User: How can a small helical binder match a surface where aromatic and aliphatic side chains lie among charged groups and exposed loop backbone? The target is a GIY-YIG nuclease family protein from Gammaproteobacteria, and the design is a 66-residue minibinder.

Target: MRTDNLRMIASGEYVFDMLLDSGELYYTSHTFDTKEDANSWMEEWQTWANSVSSGKVSSIYYILQAPDTWAGSSDKNNPYSGLYVKIGRSNNVLKRLSNLQTGTFGQLILHALEPGGSEKKNYLHEKFSNEGRQGEWFICTKELTKHIFTTWFR

Starting binder: MDLFDLVIRLAPEFLVKAARRNRGASPEARLRATAQTMAKVIKEASKYGEGATEEEIRERLREELE

A model of the two together, with the target as the first chain:
């Protein structure tokens, strides 16, 4: 993934895009009041994105597991019901995903990433301790799902 | 309803379908499939404020992602 297309929008605010390696748009950032703020935020994300596959930067990952029998949520108030999420830390998340998938029958989805190390992971495990089930696996409550989503897609 | 609330409600069906279609793919390819799915969901969900209903958006996503 890479940052691109820093621009002023009609409101006079600034945005940038995060692109996939294919060049396809992944998402557009939230707005910034100044070009300097937008550029600073864009550079931080680019540095992190470049380092994720290199094994040099610690990341918090959120990996969904869908059982092979999952056919949608039976709870209309929680569309993620029946799914599980792993909250972990890795210096190489893509390698970690590959290793986890080998030991897992259900399909794994790398849902979100954020910068962070062991302290951040421990904080998240404590914050969501009521959702914890086995190891670093959590049930997808509405609150946990909102947290994951706002991490990368605001 | 908040755009992020709508994206959260729509996303699981398409994320799981994309993961199943990419069984056996490289970790990078699976990440790209997830990101592409999310981008499409966000783009279609943004039409909610323009009069589209959640169900109309879900049906459009089903057509586009299948």
């Amino acid at each position: 993934m890479r940052t691109d297309n820093l621009r002023m929008i009609a409101s006079g605010e600034y945005v940038f895009d995060m692109l996939l390696d294919s060049g396809e748009l992944y998402y557009t950032s939230h707005t910034f009041d100044t070009k300097e703020d937008a550029n600073s935020w864009m550079e931080e994300w680019q540095t992190w994105a470049n380092s994720v596959s290199s094994g040099k930067v610690s990341s918090i990952y959120y990996i969904l597991q869908a059982p092979d029998t999952w056919a949608g949520s039976s709870d209309k108030n929680n569309p993620y019901s029946g799914l599980y999420v792993k909250i972990g830390r890795s210096n190489n998340v893509l390698k970690r995903l590959s290793n986890l998938q080998t030991g897992t029958f259900g399909q794994l989805i790398l849902h979100a990433l954020e910068p962070g190390g062991s302290e951040k992971k421990n904080y998240l495990h404590e914050k969501f301790s009521n959702e914890g089930r086995q190891g670093e696996w959590f049930i997808c409550t509405k609150e946990l799902t909102k947290h994951i989503f706002t991490t990368w897609f605001r | 309803m908040d755009l992020f609330d709508l994206v959260i409600r729509l996303a699981p069906e398409f994320l799981v379908k994309a993961a199943r279609r990419n069984r056996g793919a490289s970790p990078e390819a699976r990440l790209r499939a997830t990101a592409q799915t999310m981008a499409k969901v966000i783009k279609e969900a943004s039409k909610y404020g323009e009069g589209a209903t959640e169900e109309e958006i879900r049906e459009r996503l089903r057509e586009e992602l299948e």

Expert: It has to cover nonpolar surface while giving partners to any polar groups it shields from water. It approaches the site with two helices and their connecting loop. All structures and binding outcomes here are computed, not measured.

User: The first candidate makes P27A, L31F and Q36R in binder helix 2. P27 touches target L94 and S98, L31 touches target L94 and L110, and Q36 hydrogen-bonds to target E24. What happens?

Expert: Computed binding goes up, and this becomes the current lead. A27 adds target L97 and F31 adds target Y26, while R36 loses the hydrogen bond. Broader nonpolar packing may outweigh that loss, though no single replacement can take the credit.

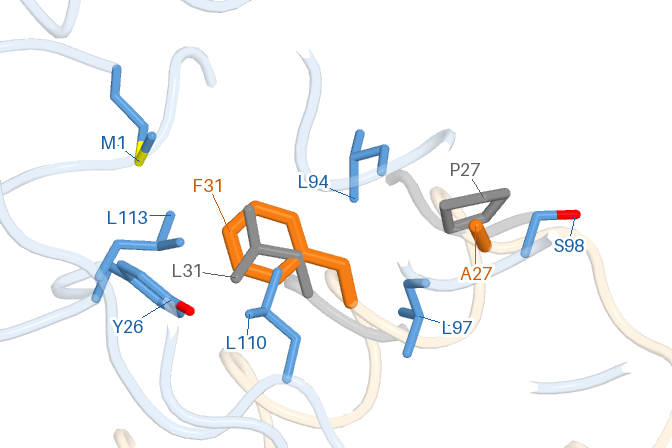
L31F and P27A near target Y26, L94, L97 and L110, with old side chains gray, new ones orange and target residues blue. Dashes in these pictures mark polar contacts in a single prediction; some don't hold up in repeat predictions, and the text doesn't count them.

User: What about F31G, removing the ring that lies against target Y26, L94 and L110?

Expert: The modelled interaction gets much weaker, so F31 stays. Glycine makes no lasting contact. It probably leaves the patch uncovered, and its flexibility may also loosen the helix.

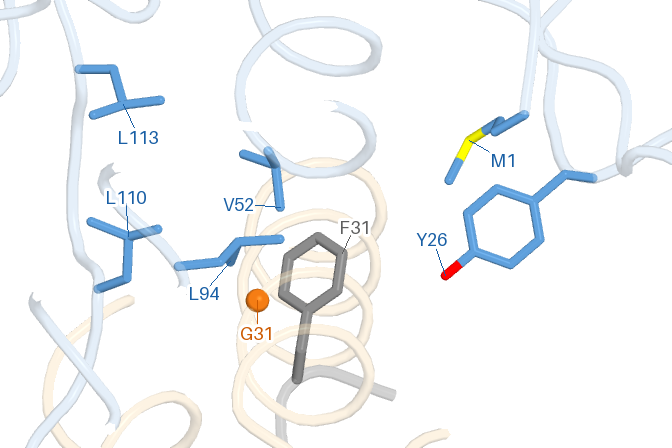
F31G beside target Y26, L94 and L110.

User: Next come F4Y, R20L and R30M. In binder helix 1, F4 touches target F149, T150 and F153, and R20 hydrogen-bonds to the backbone of target P67, D68 and W70. In helix 2, R30 hydrogen-bonds to target Q101.

Expert: This candidate ranks far lower and is dropped. Y4 keeps only target F153, while L20 and M30 merely graze the surface. Neither of those nonpolar side chains can supply arginine's hydrogen bonds, a plausible cost, although the three effects cannot be separated.

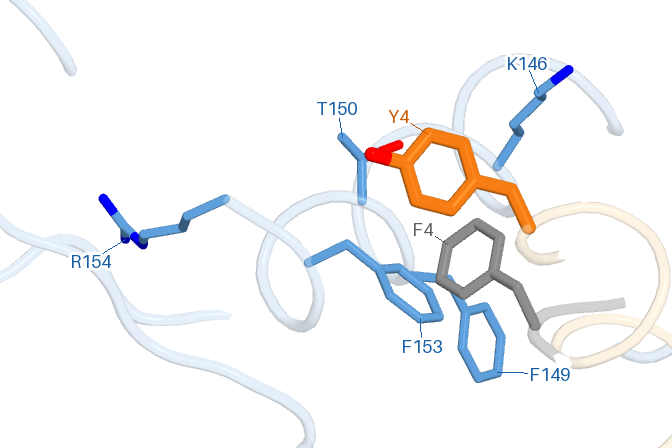
F4Y near target F149, T150 and F153.

User: Binder A19, in helix 1, rests on target I109. How does A19I do?

Expert: Computed binding goes down, and alanine is kept. I19 reaches target Q107 as well as I109, but binder A27 loses target L94. The branched side chain may be too bulky for this spot and disturb packing farther away.

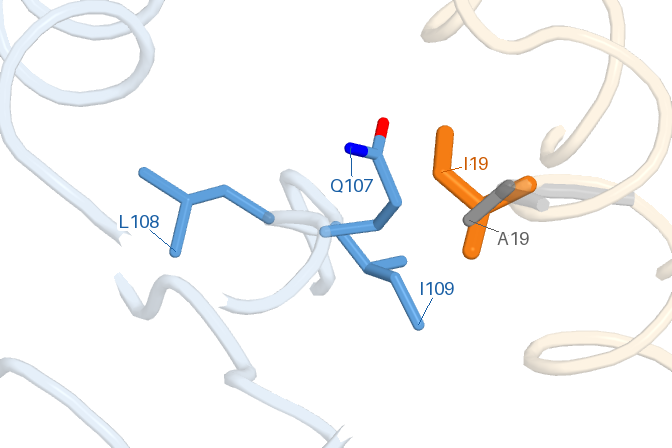
A19I beside target Q107, L108 and I109.

User: And R9I, A19V and M38W together? Binder R9 and A19 touch target P79 and I109 respectively, and M38, in helix 2, touches target F153.

Expert: That is expected to be a weaker binder, so the current lead stands. I9 keeps target P79, and V19 adds target Q107. W38 hydrogen-bonds to target Y27 and lies against it, T28, H111 and F149. Binder A27 again loses target L94, which fits crowding at position 19, but any of the replacements could be responsible.

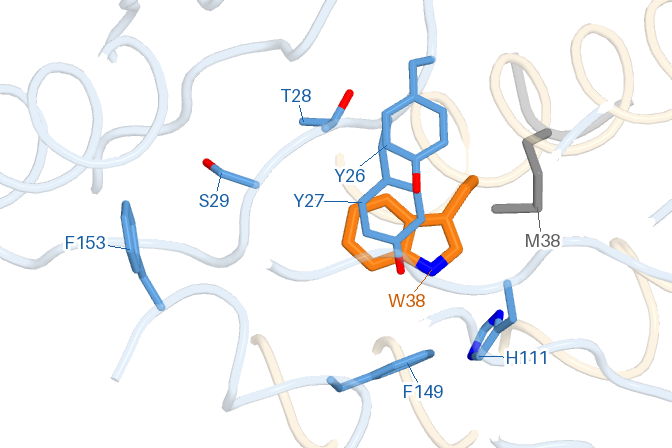
M38W among target Y27, T28, H111 and F149.

User: Binder I8, in helix 1, touches target F149. What does I8W do?

Expert: The modelled interaction gets stronger, and W8 joins the current lead. It contacts target N78, P79 and Y80 in a loop and K142, T145, K146 and F149 in a helix, with a hydrogen bond to T145. The broad indole ring seems to bridge the two elements, offering both packing surface and a polar NH.

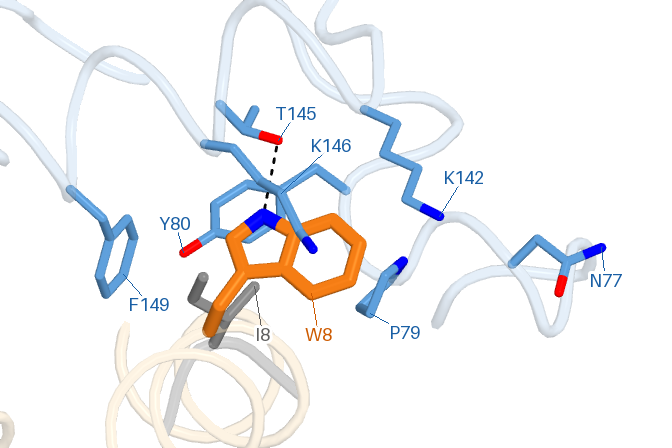
I8W with target P79, Y80, T145, K146 and F149.

User: Binder F4 now lies against target K146, F149 and F153. How does F4E fare?

Expert: It ranks higher and is carried forward. E4 still touches target F149 and F153, while binder R9 loses target P79. A negative charge may suit a region containing target K146 and R154, but no salt bridge appears in this candidate, so the contacts leave the gain unexplained.

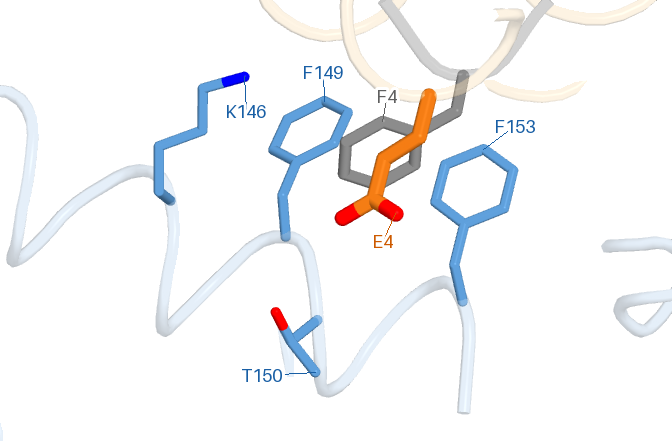
F4E near target K146, F149 and F153.

User: Now V16Y and I42Y. V16, in binder helix 1, touches target A66, W70 and L83, and I42, in helix 2, touches target F153.

Expert: Computed binding goes up, and both enter the current lead. Y16 keeps target A66 and W70 and hydrogen-bonds to the backbone of D68 and W70. Y42 rests on target Y27 and hydrogen-bonds to R154. The binder also shifts: its E4 forms a salt bridge with target R154, while its R20 loses the bonds to target P67 and W70. Tyrosine's pairing of ring and hydroxyl probably suits these mixed surfaces, though neither replacement is tested alone.

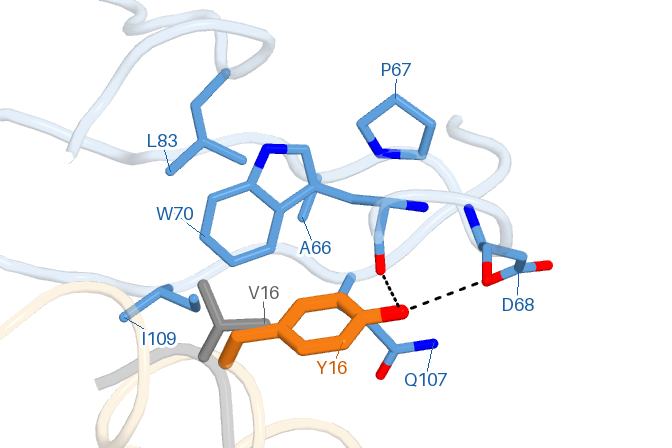
V16Y beside target A66, D68 and W70.

User: What follows from A39R, where the binder's helix 2 meets target Y26?

Expert: A much weaker binder is expected, so A39 remains. R39 only brushes target T28, and binder M38 and Y42 lose their packing against target Y26 and Y27 respectively. A long, charged side chain apparently fits poorly where the helix approaches this strand.

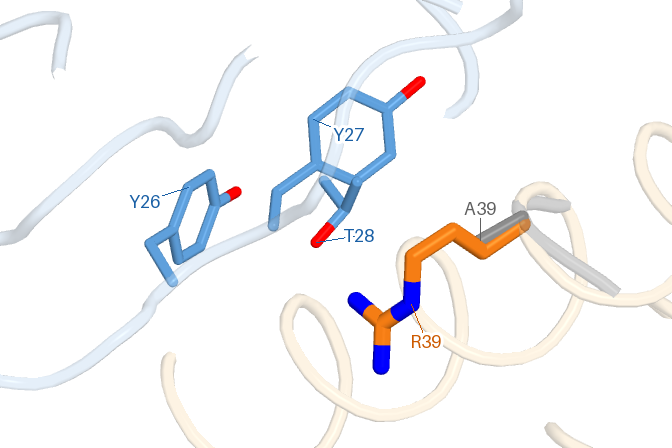
A39R near target Y26, Y27 and T28, with the old binder laid onto the new pose.

User: The next candidate pairs V7L with A19K in helix 1. Binder V7 touches target F149, and A19 now touches target Q107 and I109.

Expert: It ranks far lower and is set aside. The binder cannot be placed reliably, so its new contacts are unknown. Limited room at position 19 would fit the isoleucine and valine candidates too, but V7L may contribute.

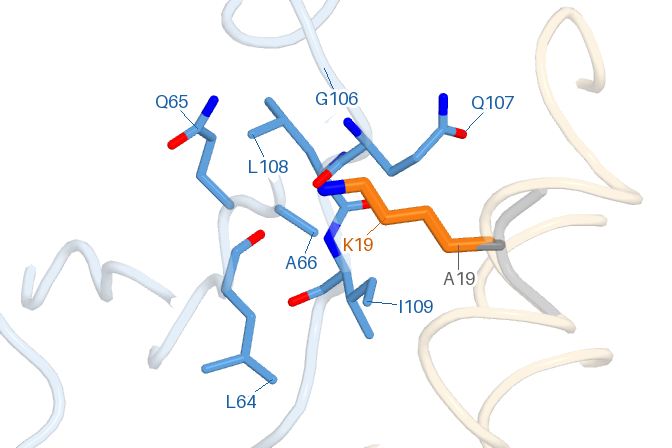
A19K near target Q107 and I109, with the variant laid onto the earlier design's pose.

User: Binder E13, in helix 1, only skims target W70. What about E13V?

Expert: Computed binding goes down sharply, with no dependable bound arrangement, and E13 stays. Direct contacts do not explain this. Valine's poor helix propensity or the lost surface charge might matter.

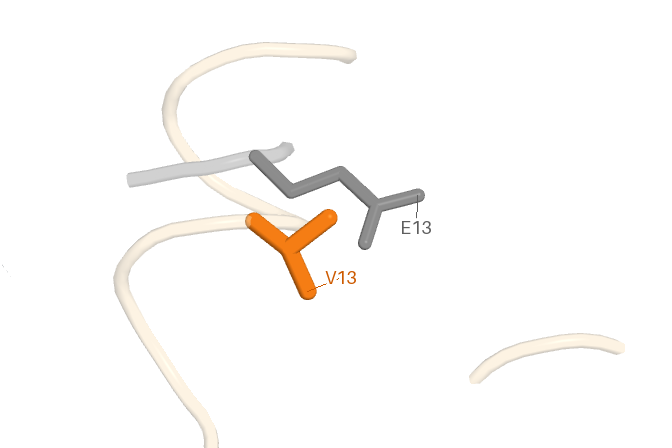
E13V, with no target residue close enough to be drawn.

User: Binder W8 spans the target's P79 loop and T145 helix. How does W8A compare?

Expert: The modelled interaction gets far weaker, leaving the current lead unchanged. A8 touches only target F149, and binder E4 loses its salt bridge. A methyl group presumably cannot fill the space, and it offers no hydrogen bond.

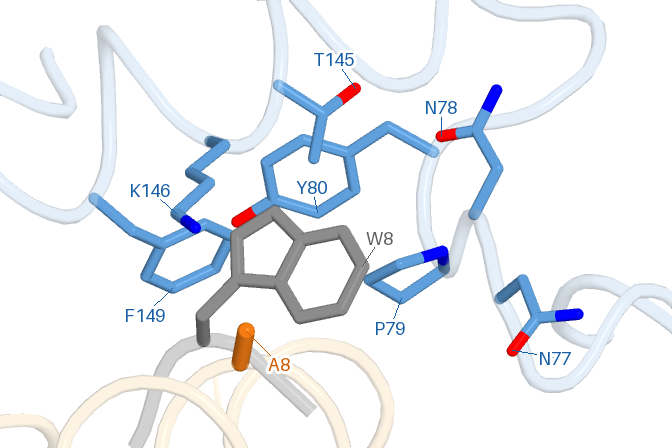
W8A with target P79, Y80, T145 and F149.

User: Consider E4M, R30Q and Y42I. Binder E4 pairs with target R154, R30 hydrogen-bonds to target Q101, and Y42 engages target Y27 and R154.

Expert: Together they rank far lower, and none is kept. M4 lies against target F149, T150 and F153, I42 touches target F153, and Q30 scarcely reaches target Q101 and L108. The added nonpolar contact seems not to repay the lost polar links, though the share of each is unknown.

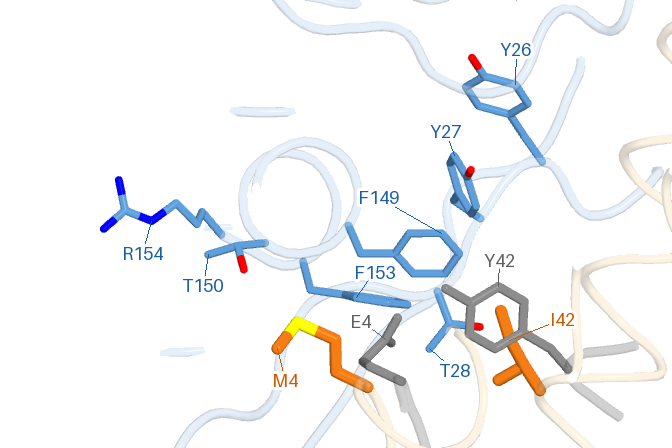
Y42I and E4M near target Y27, F149, F153 and R154.

User: Binder A27 sits against target L97 and S98. What does A27Y give?

Expert: The candidate is expected to be a much weaker binder, so alanine stays. No trustworthy placement emerges. Both proline and alanine fit against this target helix, which suggests that tyrosine is too large.

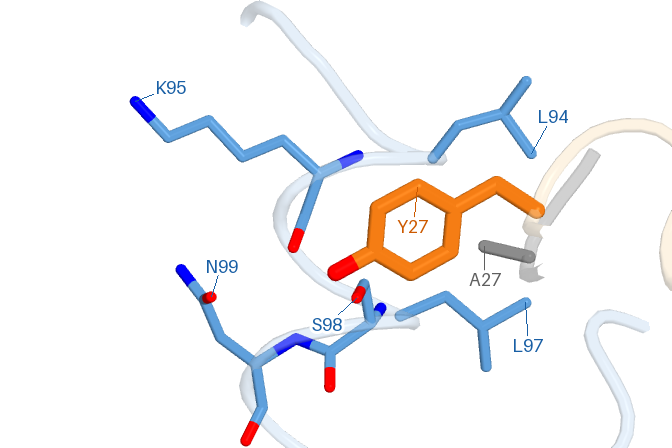
A27Y near target L94, L97 and S98, with the variant laid onto the earlier design's pose.

User: What if E4M comes with W8L, changing the binder's partner for target R154 and its ring between target P79 and T145?

Expert: Computed binding goes down steeply, and the pair is dropped. M4 touches target K146, F149, T150 and F153 but cannot form the salt bridge. L8 keeps target T145, K146 and F149, without the loop contacts or hydrogen bond. Either loss could matter.

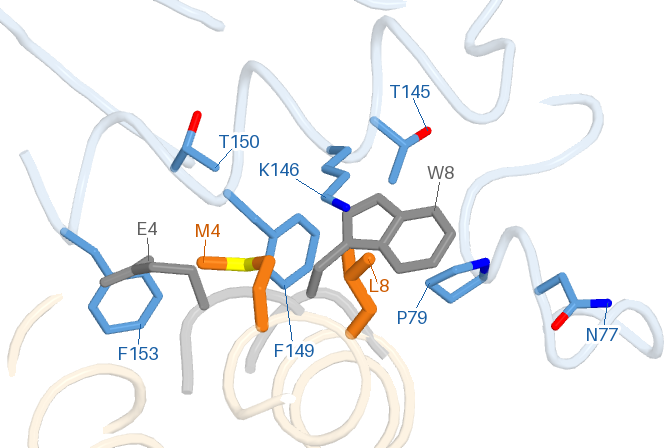
W8L and E4M near target P79, T145, K146 and F149.

User: And W8L alone, at that same junction of target loop and helix?

Expert: This also ranks far lower, so W8 remains. L8 touches just target P79 and F149. Replacing the tryptophan is thus enough for a large predicted loss, probably because leucine lacks its reach and its NH.

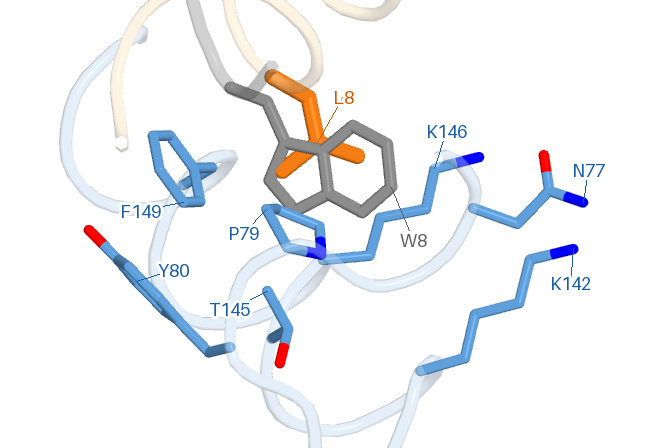
W8L with target P79, Y80, T145 and F149.

User: How about E13L, at the binder glutamate that grazes target W70?

Expert: The modelled interaction gets weaker, and E13 is retained. L13 hardly meets target W70, A71 and G72, while binder Y42 loses its hydrogen bond to target R154. Leucine suits helices better than valine, which may explain the milder loss. Both results suggest an indirect benefit from glutamate.

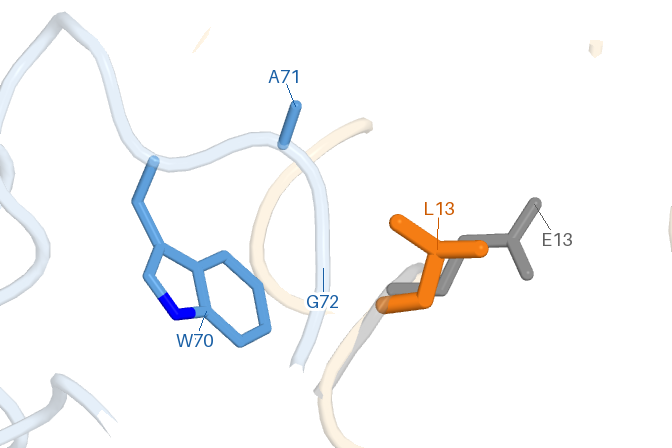
E13L near target W70, A71 and G72.

User: What about E4M with W8M? Again, binder E4 pairs with target R154, and W8 spans the target's loop and helix.

Expert: Computed binding goes down, and the current lead holds. M4 touches target F149, while M8 touches target T145, K146 and F149 but misses the loop. The drop is smaller than with E4M and W8L, perhaps because flexible methionine adapts better than leucine.

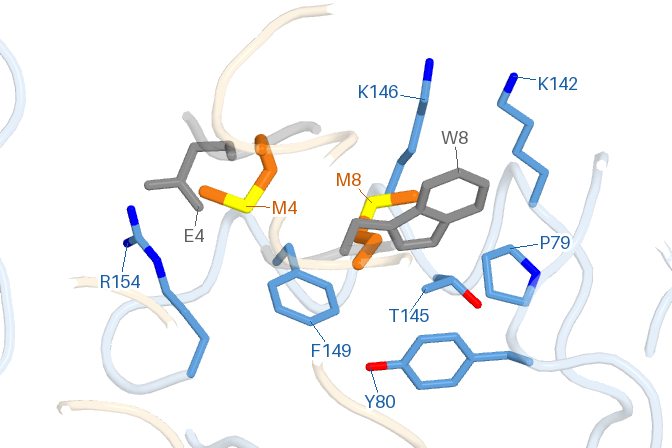
W8M and E4M near target T145, K146, F149 and R154.

User: Which design comes out best, and what does this target want?

Expert: The best carries F4E, I8W, V16Y, P27A, L31F, Q36R and I42Y. It ranks far higher than the start, and its interface is predicted with confidence.

Final binder: MDLEDLVWRLAPEFLYKAARRNRGASAEARFRATARTMAKVYKEASKYGEGATEEEIRERLREELE

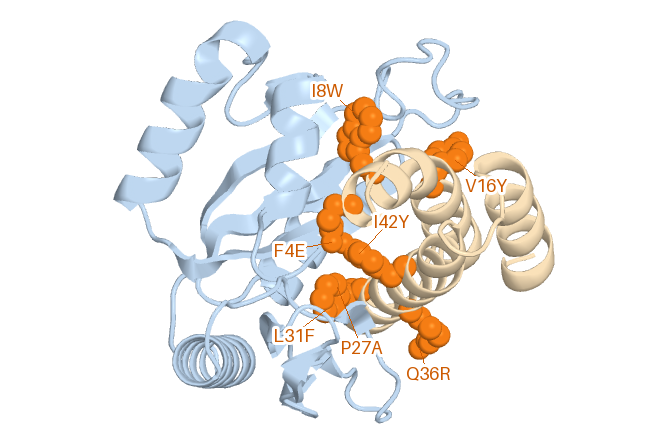
The final complex, with the target pale blue, the binder pale orange and side chains that differ from the start as orange spheres.

The predictions favor large aromatics at two binder positions: tryptophan at 8, bridging the target's P79 loop and T145 helix, and phenylalanine at 31, against target L94 and L110. Tyrosines at binder 16 and 42, supported as a pair, combine packing with hydrogen bonds. Glutamate is favored at 4, near target R154. Binder R20 and R30 supply hydrogen bonds to the target's D68 backbone and Q101, though their evidence comes from combined replacements.

The predictions also favor alanine at binder 19, 27 and 39, where room appears scarce, and glutamate at 13 despite its minimal contact. They disfavor enlarging those alanines, shrinking the aromatics at 8 and 31, and trading the polar side chains at 4, 13, 20 and 30 for nonpolar ones.